User: An asparagine in a surface loop, next to an arginine, marks the site I'm studying on the NifU N-terminal domain-containing protein from an Acidobacteriota bacterium.

The target sequence is: MNQYSETFLDHYRRPRNLGDLVDSDAVAIVHNEICGDVLRVAIAVEPDTEAERRRIIAIRFKAYGCAATIAVASVISEMVVGTRVADIDRIDDDDVVAALDGLPAGRIHAVVLGRAALREAIAQLS

The starting nanobody is: EVQLVESGGGLVQAGGSLRLSCVASGITIAGHWMAWYRQPPGNERDWVATISDDTIKYADSVKGRFTVSRDNAKNTLYLQMNSLEPEDTATYYCWDQFDKIWGQGTLVTVSS

Predicted structure:
């Protein structure tokens, strides 16, 4: 029985925006204490705009962990480009699950981790 | 010395099309996050589109009408603008995230 959608498998096998972001504006590293996964997110924001109104304009991530952490980070990285930092929480867990065409309930912790990494990166913006 | 030079702007009637070019010199843009912005007369610069090797995203106001692309052999970023409307009138700029530089801009005027 296939537990993962084709969309999930695509993001796992060909993750988008993997790697380092040169001249990033903020970097966060988060750990999932339950499964030991590590997620590093680097972002850059548009210049010359008030801090809360700035859009995320570039993103890259590195993940060390399970397939769900990789696939989730990949899809989140696509979803957030063009989004204002003040509006990031409008992308909720269900939005991420829908973008992957489903995710087993036992893997929702990967979504929590991905969103936490993004929030922590945003918190580092000056 | 790194610079970005936009071209392809001009006067076009509503419903028409234009293709803008952004030629980079002094760097290779392959792998960079690049963006298009526009500044309508008397207004602030607005985001239009962003491109990386893996991601292309558009502002809602241009989605379905504009297409961003890149030609690495020519070190050039493009913006294909179709179904132009008077509210698309603006100076269009390209931006390179890696180098933190803007182009000089190219004016697009869409008449009714």
């Amino acid at each position: 029985m296939n537990q993962y959608s084709e969309t999930f498998l695509d993001h796992y096998r060909r993750p988008r925006n993997l790697g380092d972001l040169v001249d990033s504006d903020a970097v966060a590293i988060v750990h999932n204490e339950i499964c030991g996964d590590v997620l590093r997110v680097a972002i850059a924001v548009e210049p010359d705009t008030e801090a809360e109104r700035r859009r995320i304009i570039a993103i890259r991530f590195k993940a060390y962990g399970c397939a769900a952490t990789i696939a989730v980070a990949s899809v989140i990285s696509e979803m957030v480009v063009g989004t204002r930092v003040a509006d990031i929480d409008r992308i909720d867990d269900d939005d991420v699950v829908a973008a992957l065409d489903g995710l087993p309930a036992g893997r929702i912790h990967a979504v929590v981790l991905g969103r936490a990494a993004l929030r922590e990166a945003i918190a580092q913006l000056s | 010395e790194v610079q970005l030079v936009e071209s392809g702007g001009g006067l076009v009637q509503a419903g028409g099309s234009l293709r803008l070019s952004c030629v980079a010199s002094g760097i290779t843009i392959a792998g960079h996050w690049m963006a298009w912005y526009r500044q309508p007369p008397g207004n602030e610069r607005d985001w239009v589109a962003t491109i990386s090797d893996d991601t292309i995203k558009y502002a809602d106001s241009v989605k379905g009408r504009f297409t961003v692309s890149r030609d690495n052999a020519k070190n050039t970023l493009y913006l294909q603008m179709n179904s132009l409307e008077p509210e698309d009138t603006a100076t269009y700029y390209c931006w390179d995230q890696f180098d933190k530089i803007w182009g000089q801009g190219t004016l697009v005027t869409v008449s009714s």

How should I read the results of changing this binder?

Reply: As predictions: every structure and every effect on binding here is computed, not measured. Numbering runs sequentially along each chain, without an antibody scheme. Each round compares one binder substitution with the reference, the best design up to then.

User: Would you expect Phe98 to Ile to loosen the binder's hold on the target?

Reply: No, it is predicted to tighten it greatly. Both side chains at this CDR3 position rest against target Val22, but with isoleucine, binder Ser52 gains a hydrogen bond to target Asn17 and binder Gln97 reaches target Leu21. The smaller side chain may let the nanobody settle more closely. This variant becomes the reference.

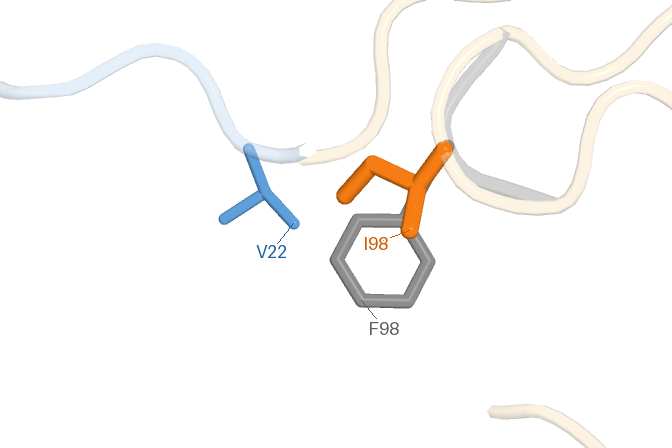
Phe98 to Ile beside target Val22, with the old side chain gray, the new one orange and target residues blue. In every panel, a dashed line is a polar contact in that particular model; a bond that most other predictions lack is treated as absent in the text.

User: What's the verdict on Thr55 to Tyr?

Reply: Unfavourable, with much weaker predicted binding. In CDR2, the threonine hydrogen-bonds to target Asn17 and touches Val81. Tyrosine keeps Val81 and reaches target Glu78, bonding to its backbone, but gives up Asn17. The bonds from binder Ser52 to Asn17 and from binder Gly31 to target Arg60 also go, and new packing elsewhere apparently cannot compensate.

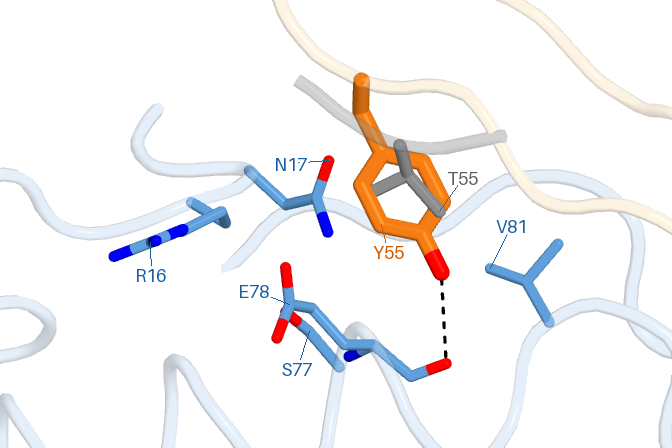
Thr55 to Tyr near target Arg16, Asn17, Ser77, Glu78 and Val81.

User: Would the Thr55 to Val variant bind less well than the reference?

Reply: Yes, far less well in the prediction. Valine has nearly threonine's shape and still packs against target Val81, but has no hydroxyl to offer Asn17. The Ser52 and Gly31 bonds vanish again, as does the Gln97 contact with target Leu21. The hydroxyl seems to support a wider network.

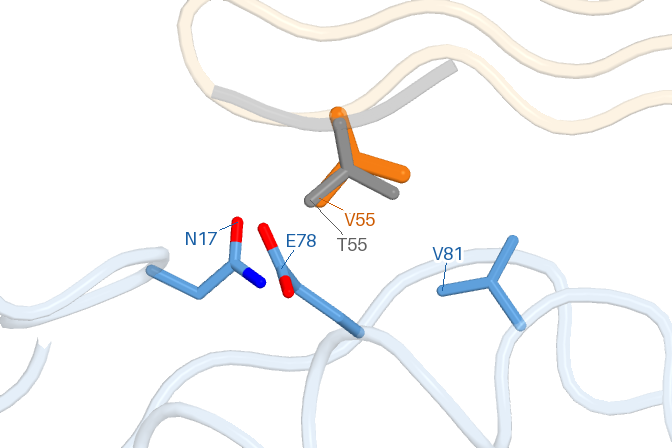
Thr55 to Val near target Asn17, Glu78 and Val81.

User: After Lys57 to Gln, does binding go down?

Reply: Yes, predicted binding goes down sharply. This CDR2 lysine lies against target Val81 and bonds to the backbone of Glu78 and Met79, at the end of a helix, where exposed carbonyls generally suit a positive charge. The shorter, neutral glutamine retains Glu78 and Val81 but loses Met79. Other contacts slip too, including binder Thr50 with target Ile57.

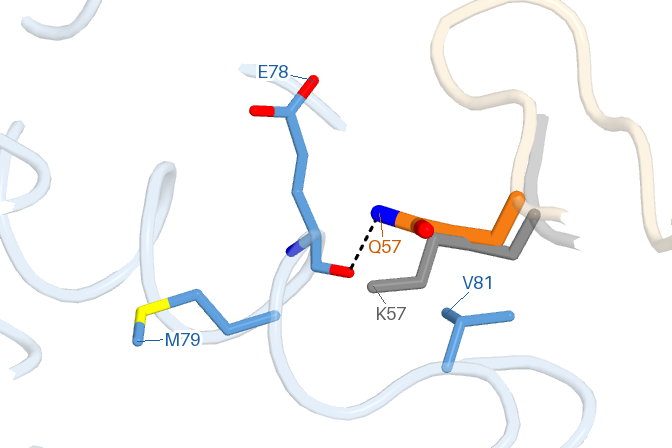
Lys57 to Gln near target Glu78, Met79 and Val81.

User: State how Thr55 to Asn alters the interaction.

Reply: The predicted interaction is diminished, though less severely than with tyrosine or valine. Asparagine only grazes target Asn17, Ser77, Glu78 and Val81. Binder Asp54 gains a salt bridge to target Arg60, but the Ser52 and Gly31 bonds disappear. Polarity alone seems insufficient, since only threonine, of those tried, makes the bond to Asn17.

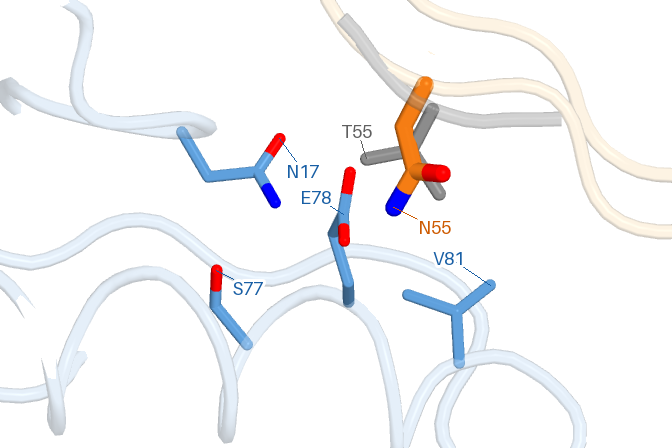
Thr55 to Asn near target Asn17, Ser77, Glu78 and Val81.

User: Would you expect Asp54 to Gly to loosen the hold?

Reply: Yes, the modelled hold loosens greatly. The CDR2 aspartate packs against target Arg16 and hydrogen-bonds to the backbone of Asn17. Glycine removes that side chain and may make the loop more flexible. The variant cannot be placed reliably on the target, so its contacts are unknown.

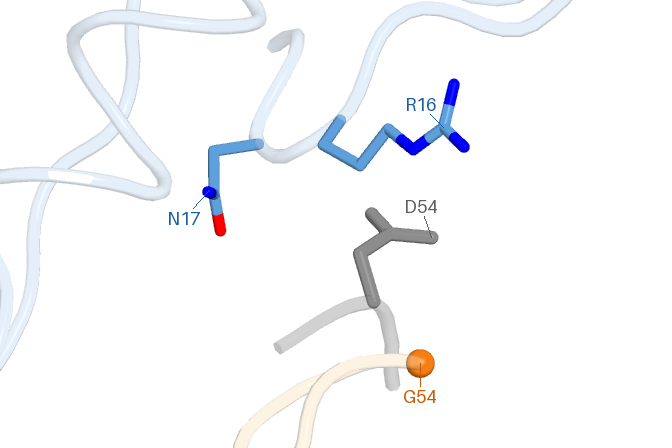
Asp54 to Gly near target Arg16 and Asn17.

User: What's the verdict on Gly31 to Asn?

Reply: Unfavourable: binding is computed to be much weaker. This CDR1 glycine bonds through its backbone to target Arg60, whereas asparagine makes no consistent contact. In CDR3, Gln97 also loses target Leu21, and Lys100 loses its bond to the backbone of target Asp23. The loop may need a shape that glycine adopts most easily.

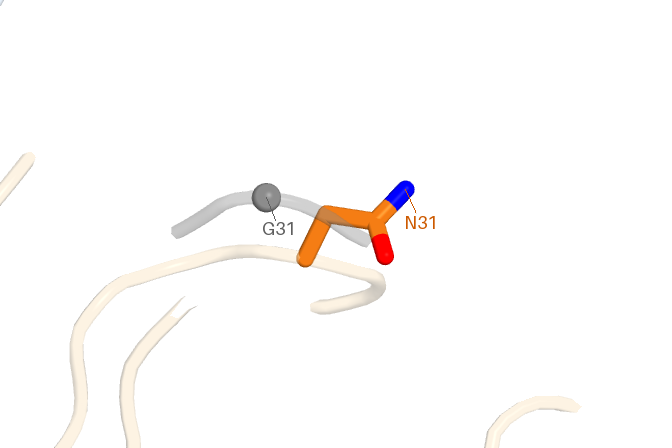
Gly31 to Asn, with no target residue close enough to be drawn.

User: Would the Thr50 to Trp variant bind less well than the reference?

Reply: Yes, it is expected to bind far less well. This CDR2 threonine sits against target Ile57 and Val81. Tryptophan could suit such nonpolar neighbours, but it is probably too large for the space. That remains a guess, because no dependable binding position emerges.

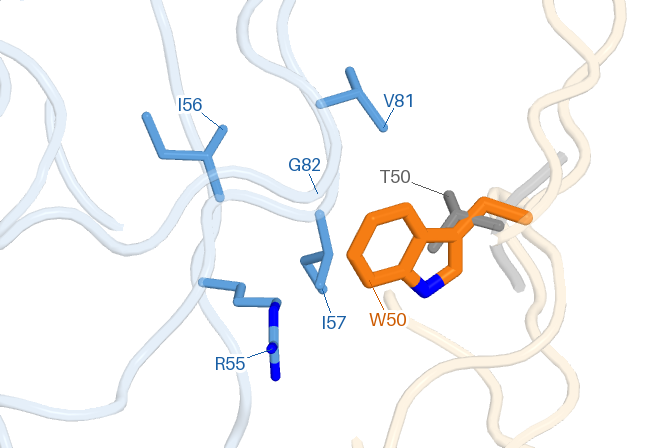
Thr50 to Trp near target Arg55, Ile56, Ile57, Val81 and Gly82.

User: With Trp33 to Phe, does binding drop?

Reply: No, predicted binding rises instead. The CDR1 tryptophan touches target Asn17, Ile57, Ala58, Ile59 and Val81. Phenylalanine keeps Ala58 and Ile59 and trades the others for Leu21 and Arg60. The smaller ring may fit better against this largely nonpolar strand. This variant, with Phe33 and Ile98, is the new reference.

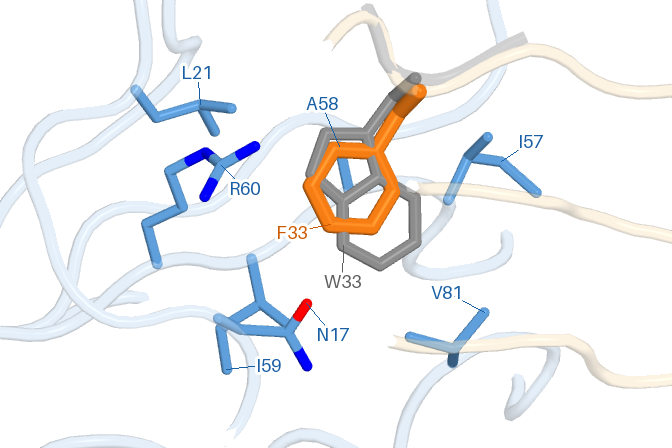
Trp33 to Phe among target Asn17, Leu21, Ile57, Ala58, Ile59, Arg60 and Val81.

User: State how Gly31 to Leu alters the interaction.

Reply: It is greatly diminished in the prediction. The reference still has the backbone bond from Gly31 to target Arg60, while the leucine variant has no trustworthy placement. As with asparagine, adding a side chain may disturb the loop's shape.

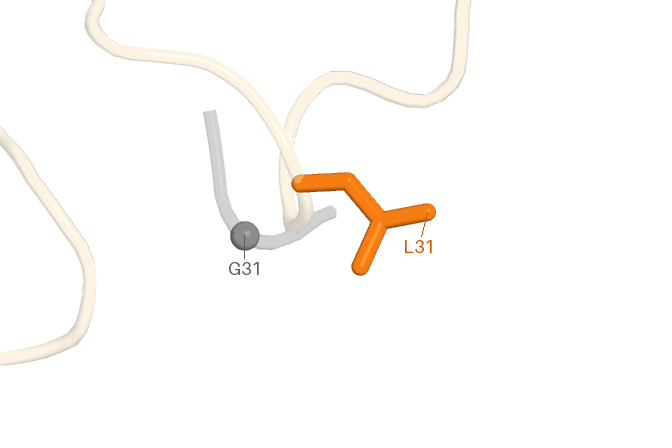
Gly31 to Leu, with the variant laid onto the earlier design's pose and no target residue close enough to be drawn.

User: Now that Phe33 is present, would you expect Gly31 to Asn to loosen the hold?

Reply: Yes, the predicted hold loosens, though less drastically than before. This time asparagine preserves the backbone bond to target Arg60, so the contacts don't explain the loss. A preference for glycine's backbone freedom would fit all the results at this position.

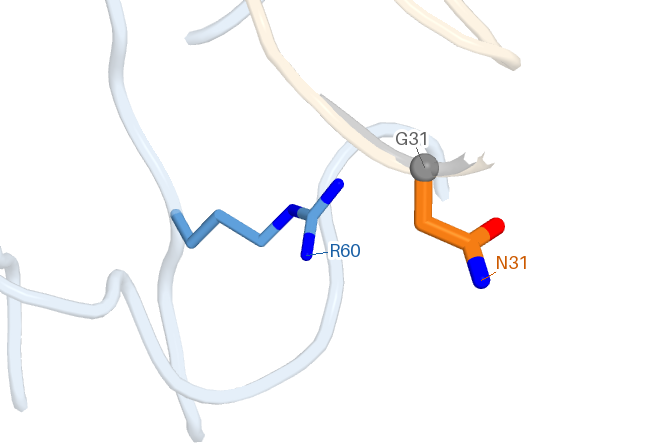
Gly31 to Asn beside target Arg60.

User: What's the verdict on Asp54 to Leu?

Reply: Unfavourable, with a large fall in computed binding. Leucine still packs against target Arg16 but loses the bond to the Asn17 backbone, and binder Thr55 comes off target Val81. Together with the glycine result, this suggests that aspartate's hydrogen bonding matters, and perhaps also its negative charge beside an arginine.

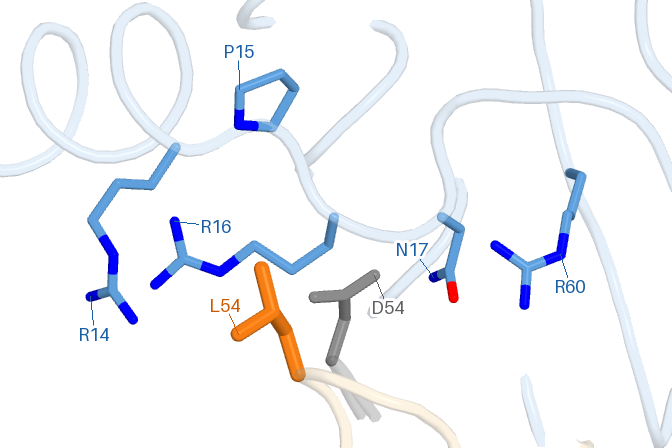
Asp54 to Leu near target Arg14, Pro15, Arg16, Asn17 and Arg60.

User: Would the Lys57 to Arg variant bind less well than the reference?

Reply: Yes, it is predicted to bind less well. In the current reference, lysine bonds to the backbone of target Val81 as well as Glu78 and Met79. Arginine packs against Met79 and Val81 and bonds to Glu78 and Met79, but loses the Val81 bond. Keeping the charge seems insufficient, and lysine's compact tip probably fits these carbonyls better than either arginine or glutamine.

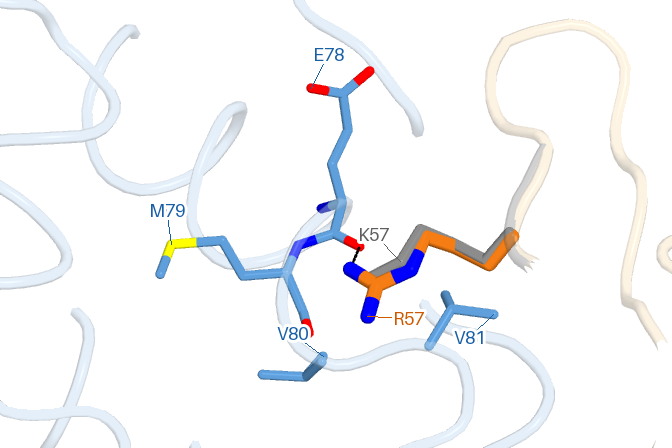
Lys57 to Arg near target Glu78, Met79, Val80 and Val81.

User: Does binding go down after Gln97 to Ala?

Reply: Yes, modelled binding goes down steeply. This CDR3 glutamine packs against target Leu21, Ala44 and Ala58 while bonding to the backbone of Val22 and Asp23. Alanine keeps no stable contact, and binder Thr50 loses target Ile57. Glutamine's length and amide tip likely work together as an anchor.

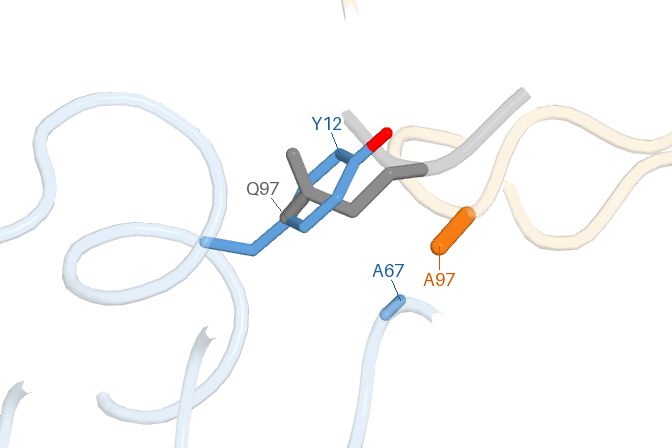
Gln97 to Ala, with the old binder laid onto the new pose and target Tyr12 and Ala67 drawn.

User: State how Ile98 to Arg alters the interaction.

Reply: The predicted interaction is enhanced. Arginine rests against target Val22 just as isoleucine does, so the contacts leave the gain unexplained. Its positive charge might suit the nearby target Asp23 and Asp25, although no salt bridge from it appears. The reference now carries Phe33 and Arg98.

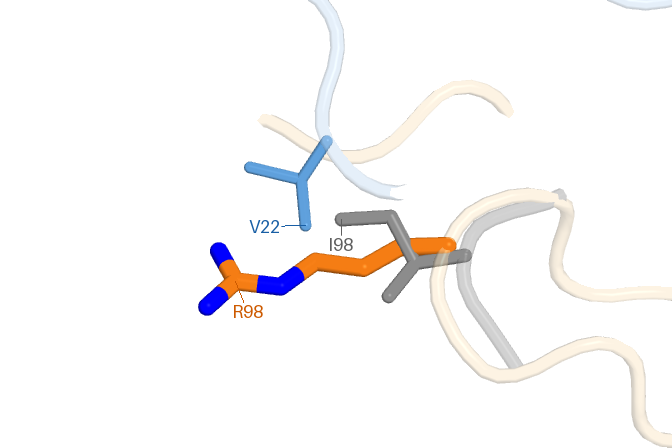
Ile98 to Arg beside target Val22.

User: Would you expect Ser52 to Tyr to loosen the hold?

Reply: Yes, it is predicted to loosen it greatly. The CDR2 serine hydrogen-bonds to target Asn17. Tyrosine instead packs against target Leu21, Ala58 and Arg60 and bonds to the Ile59 backbone. The binder shifts, Phe33 moves from target Ile59 and Arg60 to Ala44 and Ile57, and Gly31 loses its bond. The new ring appears to displace Phe33, so the added contacts come at a cost.

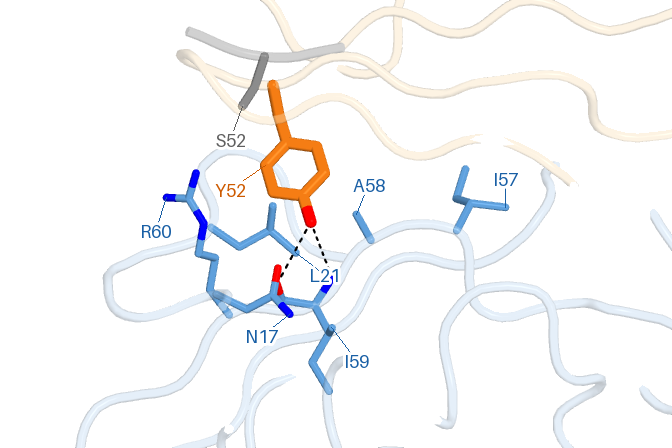
Ser52 to Tyr, with the old binder laid onto the new pose, near target Asn17, Leu21, Ile57, Ala58, Ile59 and Arg60.

User: Which design is best overall?

Reply: The one carrying Trp33 to Phe and Phe98 to Arg, the latter reached by way of isoleucine. It is predicted to bind far better than the start, with a confidently modelled interface.

Its sequence is: EVQLVESGGGLVQAGGSLRLSCVASGITIAGHFMAWYRQPPGNERDWVATISDDTIKYADSVKGRFTVSRDNAKNTLYLQMNSLEPEDTATYYCWDQRDKIWGQGTLVTVSS

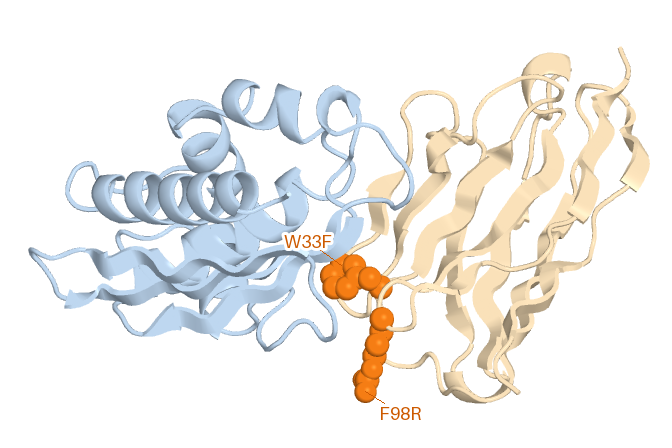
The whole final complex, with the target pale blue, the binder pale orange and the side chains that differ from the start as orange spheres.

User: What does this target want from a binder?

Reply: Around target Arg16 and Asn17, the predictions favour small polar side chains: binder Ser52, Asp54 and Thr55. They favour Lys57 for the backbone of target Glu78, Met79 and Val81, and Gln97 for the backbone of Val22 and Asp23. Against the target strand from Ile57 to Arg60, they prefer a compact Thr50, phenylalanine over tryptophan at binder position 33, and glycine at 31. Beside target Val22, binder position 98 does best with arginine, then isoleucine, then phenylalanine.

Other binder residues complete the modelled interface, though no round tests them. Tyr37 bonds to target Glu46, Glu44 pairs with Arg53, and Lys100 pairs with Asp25. Trp47 packs against target Arg55 and Gly82, while Trp95 and Trp102 meet Pro47.

The predictions argue against large rings at binder positions 50, 52 and 55, added side chains at 31, and substitutions that give up the hydrogen bonds at 52, 54, 55, 57 or 97, even when they bring extra packing.